User: The target is a B12-binding domain-containing protein from Ascaridoidea, possibly just one domain of it, and the starting design is a 92-residue minibinder.

Target sequence: MFTTFLCKCTHLLLPSRLFVGTLNGSKQFICAAPSSNKIINDVLSRVKVFVEREGRQPRILLSRMDKNGLNINTTGIAIRFADLGFDVDLGPQHLSPEETARQSVNADVHVVGACNVATESLASVLALRRELERLGRPDILVIASGAIPKEHHEALYAAGASAIFTHEGDIPDCALQALNELEALLPSDDSTTCSA

Starting binder: GEEEAEELRRRFPLTHKFLSSRRRWFLKKYAEELRKGGEKRARKFRKKFLKKLRAKLEKLASMGSEELRREIEEILAIEDDDEFYELIMAFQ

This is the structural model for those sequences.
């Protein structure tokens, strides 16, 4: 059943080429890879189901906590999540993890992204998780982003990160992981399962 | 009034912001549902909202601290949907 559904969705969503910019006076195009199209289509479909169950788009706050601000294209990240159907908030620059958690609770987001925290990623995730729990919102997911060394990934997951991405190309997989967890946090709803 | 709102903030410090946020979202959506299909549609939406909110509160209680659980248990002890609704609407 899944294969048949995916084939139909893939057929309906055959994009041509994507313009990605100009380099040395020449327009650059890429073809979407089949596996990235499959993941993107899956996320878009899952977002539709989430909206039906939750009543709104999955909402993410992208924080800019690191004073260094190095090499993190938060606007590009925001565009990628928005294209996947998320409602995206960009946080103010240079907020502490505690202030970021308060803003997440005040905006009632589903997910907070700890962006640009490469060398401080573990401490930031731990502080975010601790503060979200203190504020009564352990259900808000934390995603870590940045140039995070592989040896830190396991510790980040243990600290409570739901997903990690180091490149904008990883965002569809990250979004899918977040949706899996958000869906698991939604209680069964007899009105949404009546057609199954 | 304002004195009642401060009492709820003091009584439910861990859940107040969440419930206030859900209240604001609900009021906006309720107005939209009323425009689309009148009282019947809006009341159906309200019933669905309260059911989902109770379930979300139960999930939060299962994940949270003992203090959060105690607050939520007090809120969910109101079994009558009309009384529950009036409590939720007081979270300004």
């Amino acid at each position: 059943m899944f294969t048949t559904f995916l084939c139909k969705c893939t057929h309906l969503l055959l994009p041509s080429r994507l313009f990605v910019g100009t380099l040395n006076g020449s327009k650059q195009f890429i073809c979407a890879a089949p596996s990235s199209n499959k993941i993107i289509n899956d996320v878009l479909s899952r977002v539709k189901v989430f909206v039906e169950r939750e009543g709104r788009q999955p909402r993410i706050l992208l924080s800019r906590m690191d004073k260094n601000g190095l090499n993190i294209n938060t606007t590009g990240i925001a565009i990628r999540f928005a294209d996947l159907g998320f409602d995206v908030d960009l946080g103010p620059q240079h907020l502490s993890p505690e202030e970021t958690a308060r803003q997440s609770v005040n905006a009632d987001v589903h997910v907070v992204g700890a962006c640009n925290v490469a060398t401080e990623s573990l401490a930031s995730v731990l502080a975010l998780r601790r503060e979200l729990e203190r504020l009564g919102r352990p259900d808000i997911l934390v995603i870590a982003s940045g140039a995070i060394p592989k040896e830190h990934h396991e510790a980040l997951y243990a600290a409570g990160a739901s997903a990690i991405f180091t490149h904008e190309g990883d965002i569809p997989d990250c979004a899918l992981q977040a949706l899996n967890e958000l869906e698991a946090l939604l209680p069964s709803d007899d009105s949404t399962t009546c057609s199954a | 009034g304002e004195e009642e709102a401060e009492e709820l903030r003091r009584r439910f410090p861990l859940t107040h912001k969440f419930l206030s946020s859900r209240r604001r979202w609900f009021l906006k959506k309720y107005a939209e549902e009323l425009r689309k299909g009148g009282e019947k549609r809006a009341r159906k939406f309200r019933k669905k909202f309260l059911k989902k909110l109770r379930a979300k509160l139960e999930k939060l209680a299962s994940m949270g601290s003992e203090e959060l659980r105690r607050e939520i248990e007090e809120i969910l002890a109101i079994e009558d949907d009309d009384e529950f609704y009036e409590l939720i609407m007081a979270f300004q």

How does the binder sit?

Reply: Its second and third helices cover a largely polar surface of target loops and helices. On binder helix 2, Lys17 hydrogen-bonds to target Asn106, Phe18 lies against target Arg137, Ser21 and Arg22 engage target Asp108, and Trp25 covers target Gly55. Helix 3 lysines pair with target Asp139, Asp189 and Asp190, while binder Leu60, Met63 and Leu68 gather around the target loop from Gly136 to Asp139. Every structure and binding effect here is computed, not measured.

User: Taking that design as the reference, what does the binder variant p.Leu60Lys/p.Leu68Thr do?

Reply: Leu60 rests on target Pro138 and Asp139, and Leu68 on target Gly136. Predicted binding is much weaker, and no reliable pose emerges. Polar side chains probably spoil a hydrophobic patch, though the two effects can't be separated.

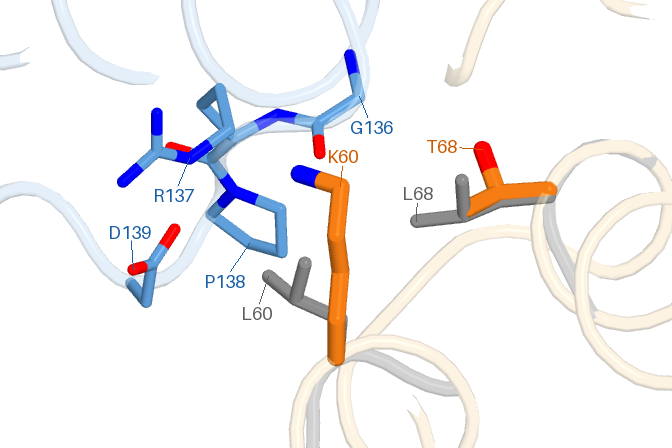
Variant p.Leu60Lys/p.Leu68Thr is overlaid on the reference pose, with old side chains gray, new ones orange and target Gly136 to Asp139 blue. In every panel, a dashed line is a polar contact in that particular model; the text goes by what most predictions agree on, which may be fewer bonds.

User: What about p.Phe18Ser?

Reply: Phe18 lies against target Arg137. Computed binding goes down sharply, leaving the binder's placement uncertain. An aromatic ring offers arginine a broad face, which serine is presumably too small to replace.

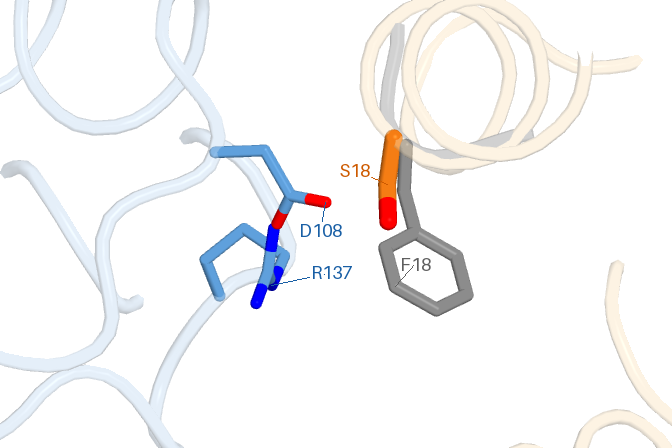
Replacement p.Phe18Ser is superimposed on the reference pose beside target Asp108 and Arg137.

User: And p.Phe18Asp/p.Gly64Val?

Reply: Alongside the ring on target Arg137, this changes a loop glycine that grazes target Pro138. The variant greatly underperforms in silico, with no dependable pose. Aspartate could pair with arginine, but it lacks a ring and may repel nearby target Asp108. Valine might also strain the binder's loop.

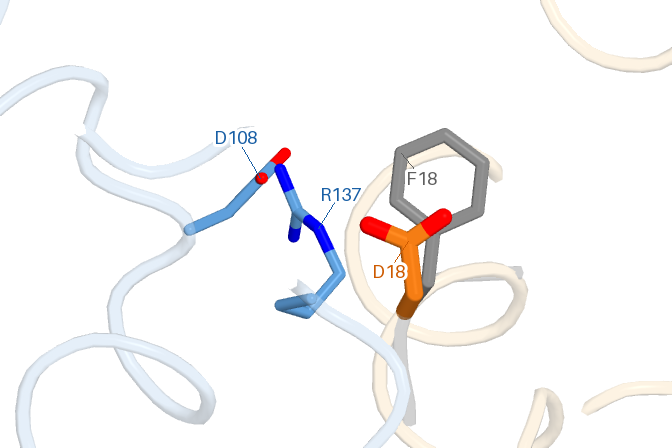
Replacement p.Phe18Asp is laid onto the reference pose near target Asp108 and Arg137.

User: How does p.Glu7Arg/p.Phe18Tyr fare?

Reply: Glu7, on helix 1, has no lasting target contact, while Phe18 meets target Arg137. The modelled interaction gets much stronger, and this becomes the reference. Tyr18 keeps the arginine contact, and Arg7 finds no steady partner. The hydroxyl-bearing ring may suit these polar surroundings, but the charge reversal could also contribute.

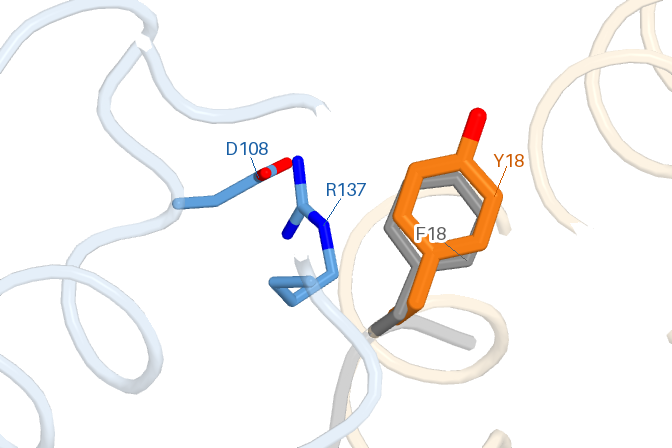
Replacement p.Phe18Tyr appears with target Asp108 and Arg137.

User: What happens with p.Thr15Met?

Reply: Thr15, on helix 2, makes no consistent target contact. The replacement is expected to reduce affinity greatly. Methionine only brushes target Gly136. Binder Lys56 leaves target Glu54 and Pro187 for Asp139, and binder Leu14 settles against target Leu135. The longer side chain may disturb how neighboring residues fit.

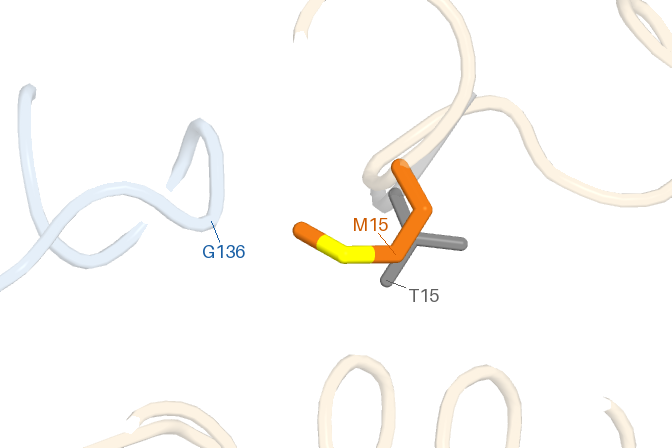
Replacement p.Thr15Met is shown beside target Gly136.

User: And p.Arg22Trp?

Reply: In this reference, Arg22 sits near target Arg56, another positive charge. Predicted binding is far weaker. The binder shifts, and tryptophan merely skims target Glu54 and Asp108. A bulky neutral ring probably suits these acidic neighbors poorly, outweighing any relief from repulsion.

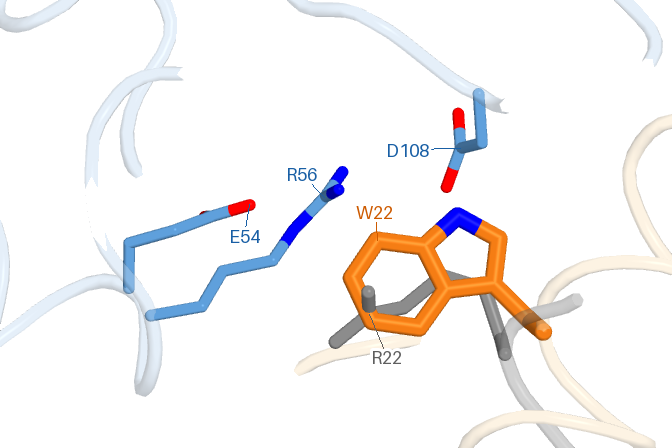
Replacement p.Arg22Trp is drawn among target Glu54, Arg56 and Asp108.

User: What does p.Tyr18Phe/p.Tyr30Phe do?

Reply: Tyr18 leans on target Arg137, whereas Tyr30, further along helix 2, has no regular target partner. Computed binding goes down. Phe18 retains the arginine contact, and binder Leu14 and Arg22 gain contacts, but Lys56 loses target Glu54 and Pro187. This fits a preference for tyrosine at 18 without isolating it.

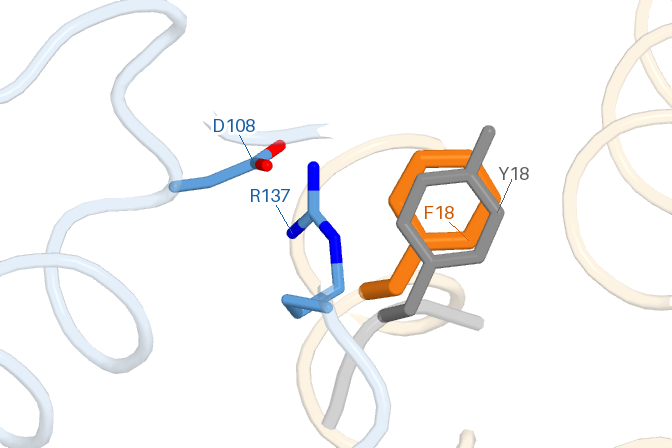
Replacement p.Tyr18Phe is pictured with target Asp108 and Arg137.

User: How about p.Leu14Glu/p.Tyr18Glu?

Reply: Leu14, in a loop, lightly touches target Arg134 to Gly136, and Tyr18 covers target Arg137. The modelled interaction gets much weaker, with no convincing arrangement. Negative charge near the target's arginines apparently cannot substitute for the lost side chains.

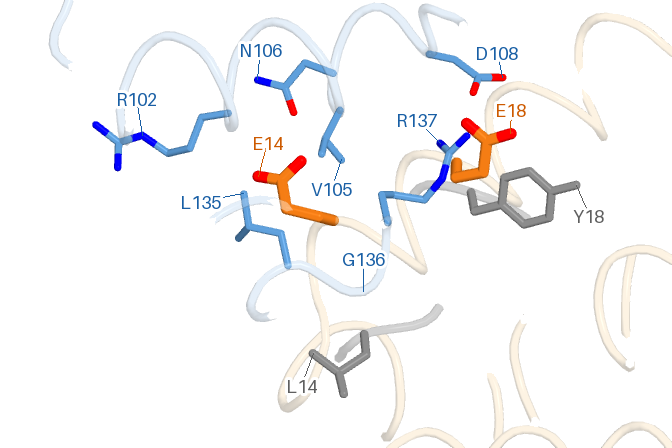
Variant p.Leu14Glu/p.Tyr18Glu is overlaid on the reference pose near target Asn106, Asp108, Leu135 and Arg137.

User: What comes of p.Lys51Arg/p.Glu58Ala?

Reply: Neither helix 3 residue holds a steady target contact in the reference. This variant outperforms it in silico, and both replacements carry forward. Arg51 just reaches target Ser188, which explains little. Removing glutamate's negative charge may also help near the target's acidic tail.

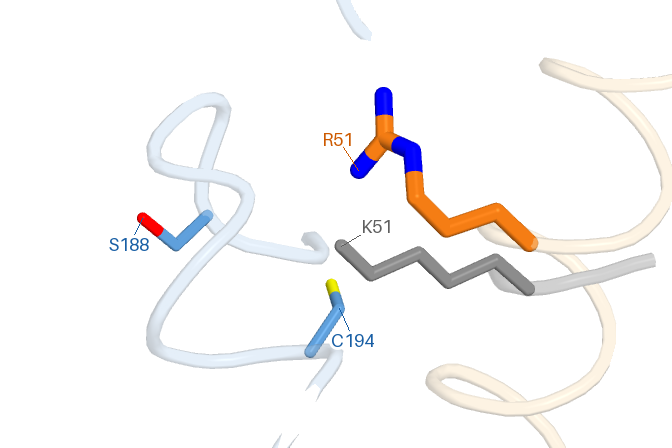
Replacement p.Lys51Arg appears with target Ser188 and Cys194.

User: And p.Leu14Val/p.Leu68Phe?

Reply: Both leucines now rest against target Gly136. Computed binding drops steeply, and the pose is unresolved. The new residues are still hydrophobic, so shape probably matters: valine may fall short, or phenylalanine may crowd the target loop.

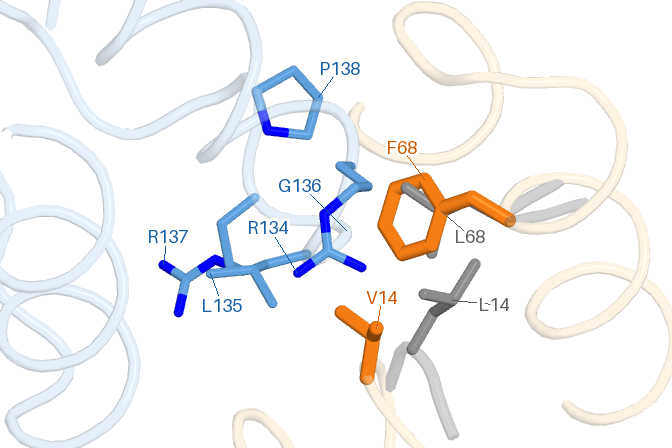
Variant p.Leu14Val/p.Leu68Phe is placed on the reference pose along target Arg134 to Pro138.

User: What about p.Tyr18His/p.Ser21Thr?

Reply: Tyr18 contacts target Arg137, while Ser21 sits against target Asp108 and hydrogen-bonds to it. Predicted binding is weaker. His18 keeps the arginine contact and adds a hydrogen bond, but Thr21 touches the aspartate without one. Binder Lys17 and Trp25 also lose hydrogen bonds, and Lys52 a salt bridge. Those losses plausibly outweigh the gain.

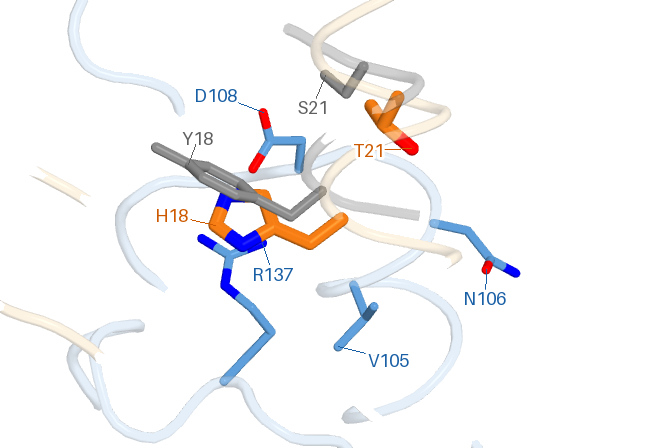
Variant p.Tyr18His/p.Ser21Thr is shown with target Val105, Asn106, Asp108 and Arg137.

User: How does p.Ser21His fare?

Reply: This removes the serine hydroxyl bonded to target Asp108. It is expected to enhance affinity and becomes the reference. His21 stays against the aspartate and hydrogen-bonds to the backbone of target Asn106. That longer reach likely helps, even though binder Lys17 loses target Val105 and Arg22 nears the like-charged target Arg137.

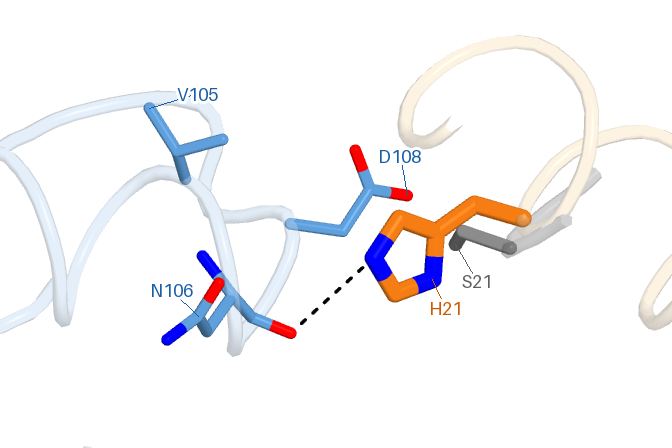
Replacement p.Ser21His is drawn beside target Val105, Asn106 and Asp108.

User: What happens with p.His21Ala/p.Arg51Lys?

Reply: His21 bonds to the backbone of target Asn106, and Arg51 now bonds to that of target Ser188 while touching target Ser191. The variant underperforms in silico. Ala21 still meets target Asp108, and Lys51 forms a salt bridge with target Asp190. Losing either backbone bond, or both, could explain the decline.

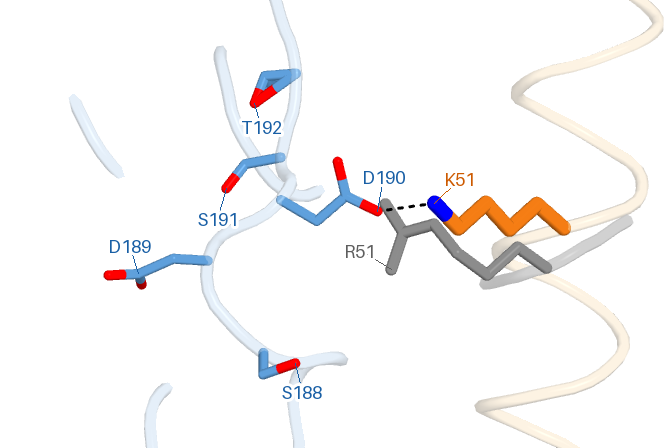
Replacement p.Arg51Lys appears alongside target Ser188 to Thr192.

User: And p.Lys47Gln?

Reply: Lys47, on helix 3, has no persistent target contact. Computed binding is essentially unchanged, so the reference stays. Glutamine finds no partner either, suggesting that this charge is dispensable.

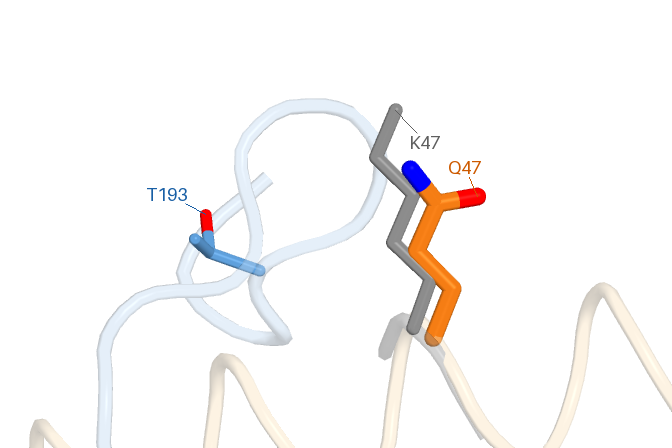
Replacement p.Lys47Gln is shown with target Thr193.

User: What about p.Lys47His?

Reply: The same unengaged lysine is replaced. Predicted binding stays about level, and lysine is kept. Histidine also forms no lasting contact, so the position seems peripheral.

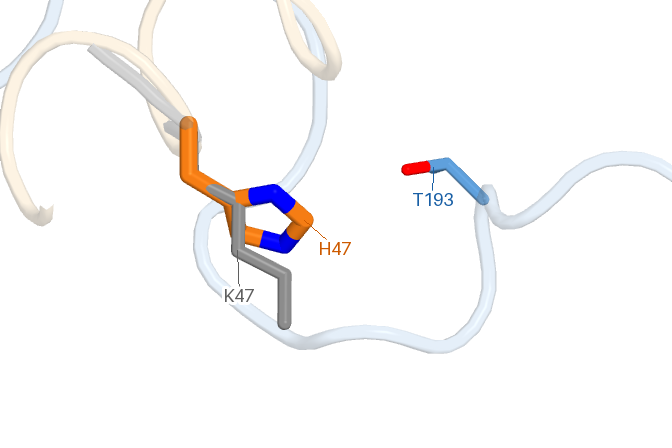
Replacement p.Lys47His is pictured with target Thr193.

User: What does p.Arg51Ala/p.Leu68Phe do?

Reply: Arg51 engages target Ser188 and Ser191, and Leu68, on helix 4, fits against target Gly136 and Pro138. The modelled interaction gets far weaker, without a trustworthy pose. Alanine cannot supply arginine's hydrogen bond, and phenylalanine may be too bulky, although neither replacement is tested alone.

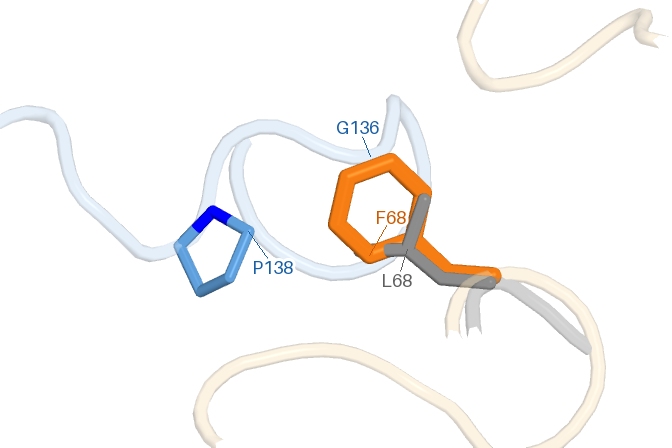
Replacement p.Leu68Phe is superimposed on the reference pose by target Gly136 and Pro138.

User: How about p.Arg22Tyr?

Reply: Arg22 now forms a salt bridge with target Asp108, close to target Arg56 and Arg137. Computed binding goes down markedly. Tyrosine only grazes target Glu54, and the binder moves. Its Lys48 pairs with target Asp190, but His21 and Trp25 lose their bonds to the target backbone. As with tryptophan, a rigid ring here seems to unseat helix 2.

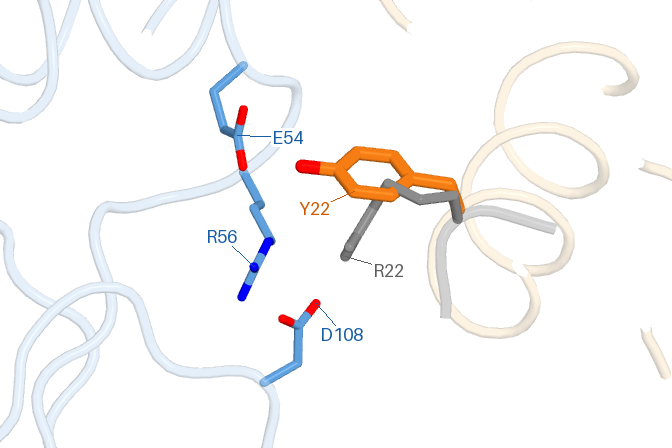
Replacement p.Arg22Tyr is drawn among target Glu54, Arg56 and Asp108.

User: And p.Trp25Leu/p.Leu68Thr?

Reply: Trp25 covers target Gly55 and hydrogen-bonds to its backbone, while Leu68 meets target Gly136 and Pro138. The pair is expected to reduce affinity severely, and no clear binding mode remains. Leucine lacks tryptophan's flat face and hydrogen-bond donor, and threonine offers less nonpolar surface than leucine, so either may be responsible.

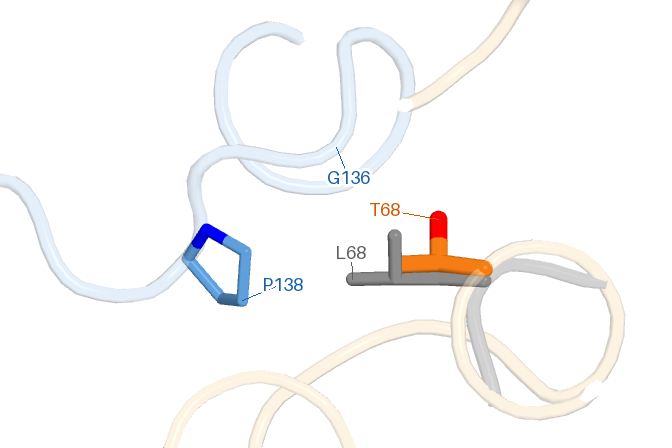
Replacement p.Leu68Thr is laid onto the reference pose near target Gly136 and Pro138.

User: Which design comes out best overall?

Reply: It is p.Glu7Arg/p.Phe18Tyr/p.Ser21His/p.Lys51Arg/p.Glu58Ala. Its predicted binding is much stronger than the starting design's, and its interface is modelled with confidence.

Final binder: GEEEAERLRRRFPLTHKYLSHRRRWFLKKYAEELRKGGEKRARKFRKKFLRKLRAKLAKLASMGSEELRREIEEILAIEDDDEFYELIMAFQ

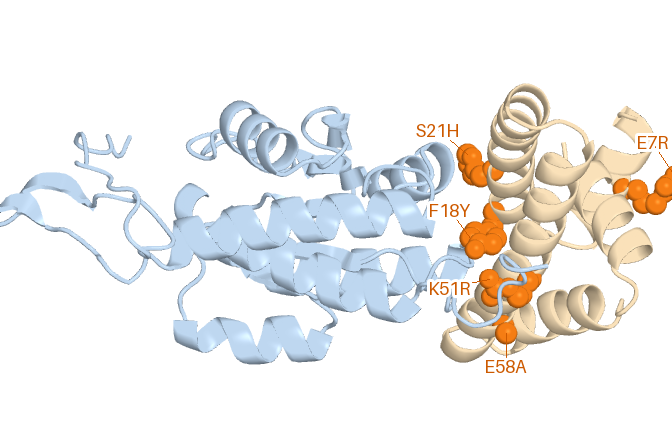
The final complex has the target in pale blue and the binder in pale orange, with side chains that differ from the start as orange spheres.

User: What does this target want from a binder?

Reply: On binder helix 2, the predictions favor an aromatic ring at 18, probably tyrosine, against target Arg137. They also favor histidine at 21, reaching the backbone of target Asn106, and arginine at 22 near target Asp108 despite its positive neighbors. Lys17 and Trp25 add hydrogen bonds to target Asn106 and Gly55, though their individual worth is untested.

On helix 3, the favored design offers long, positive side chains: Arg51 to the backbone of target Ser188, Lys52 to target Asp189 and Lys56 to target Glu54. Binder Leu60, Met63 and Leu68 supply a nonpolar surface around target Pro138. The evidence for positions 51, 60 and 68 comes only from paired replacements, while position 47 appears tolerant.

The predictions argue against serine at 18, methionine at 15 and large aromatics at 22. Less directly, they discourage acidic residues at 18, lysine at 60, and threonine or phenylalanine at 68. Side chains that fit the target's loops and reach their exposed backbone seem more promising than charge matching alone.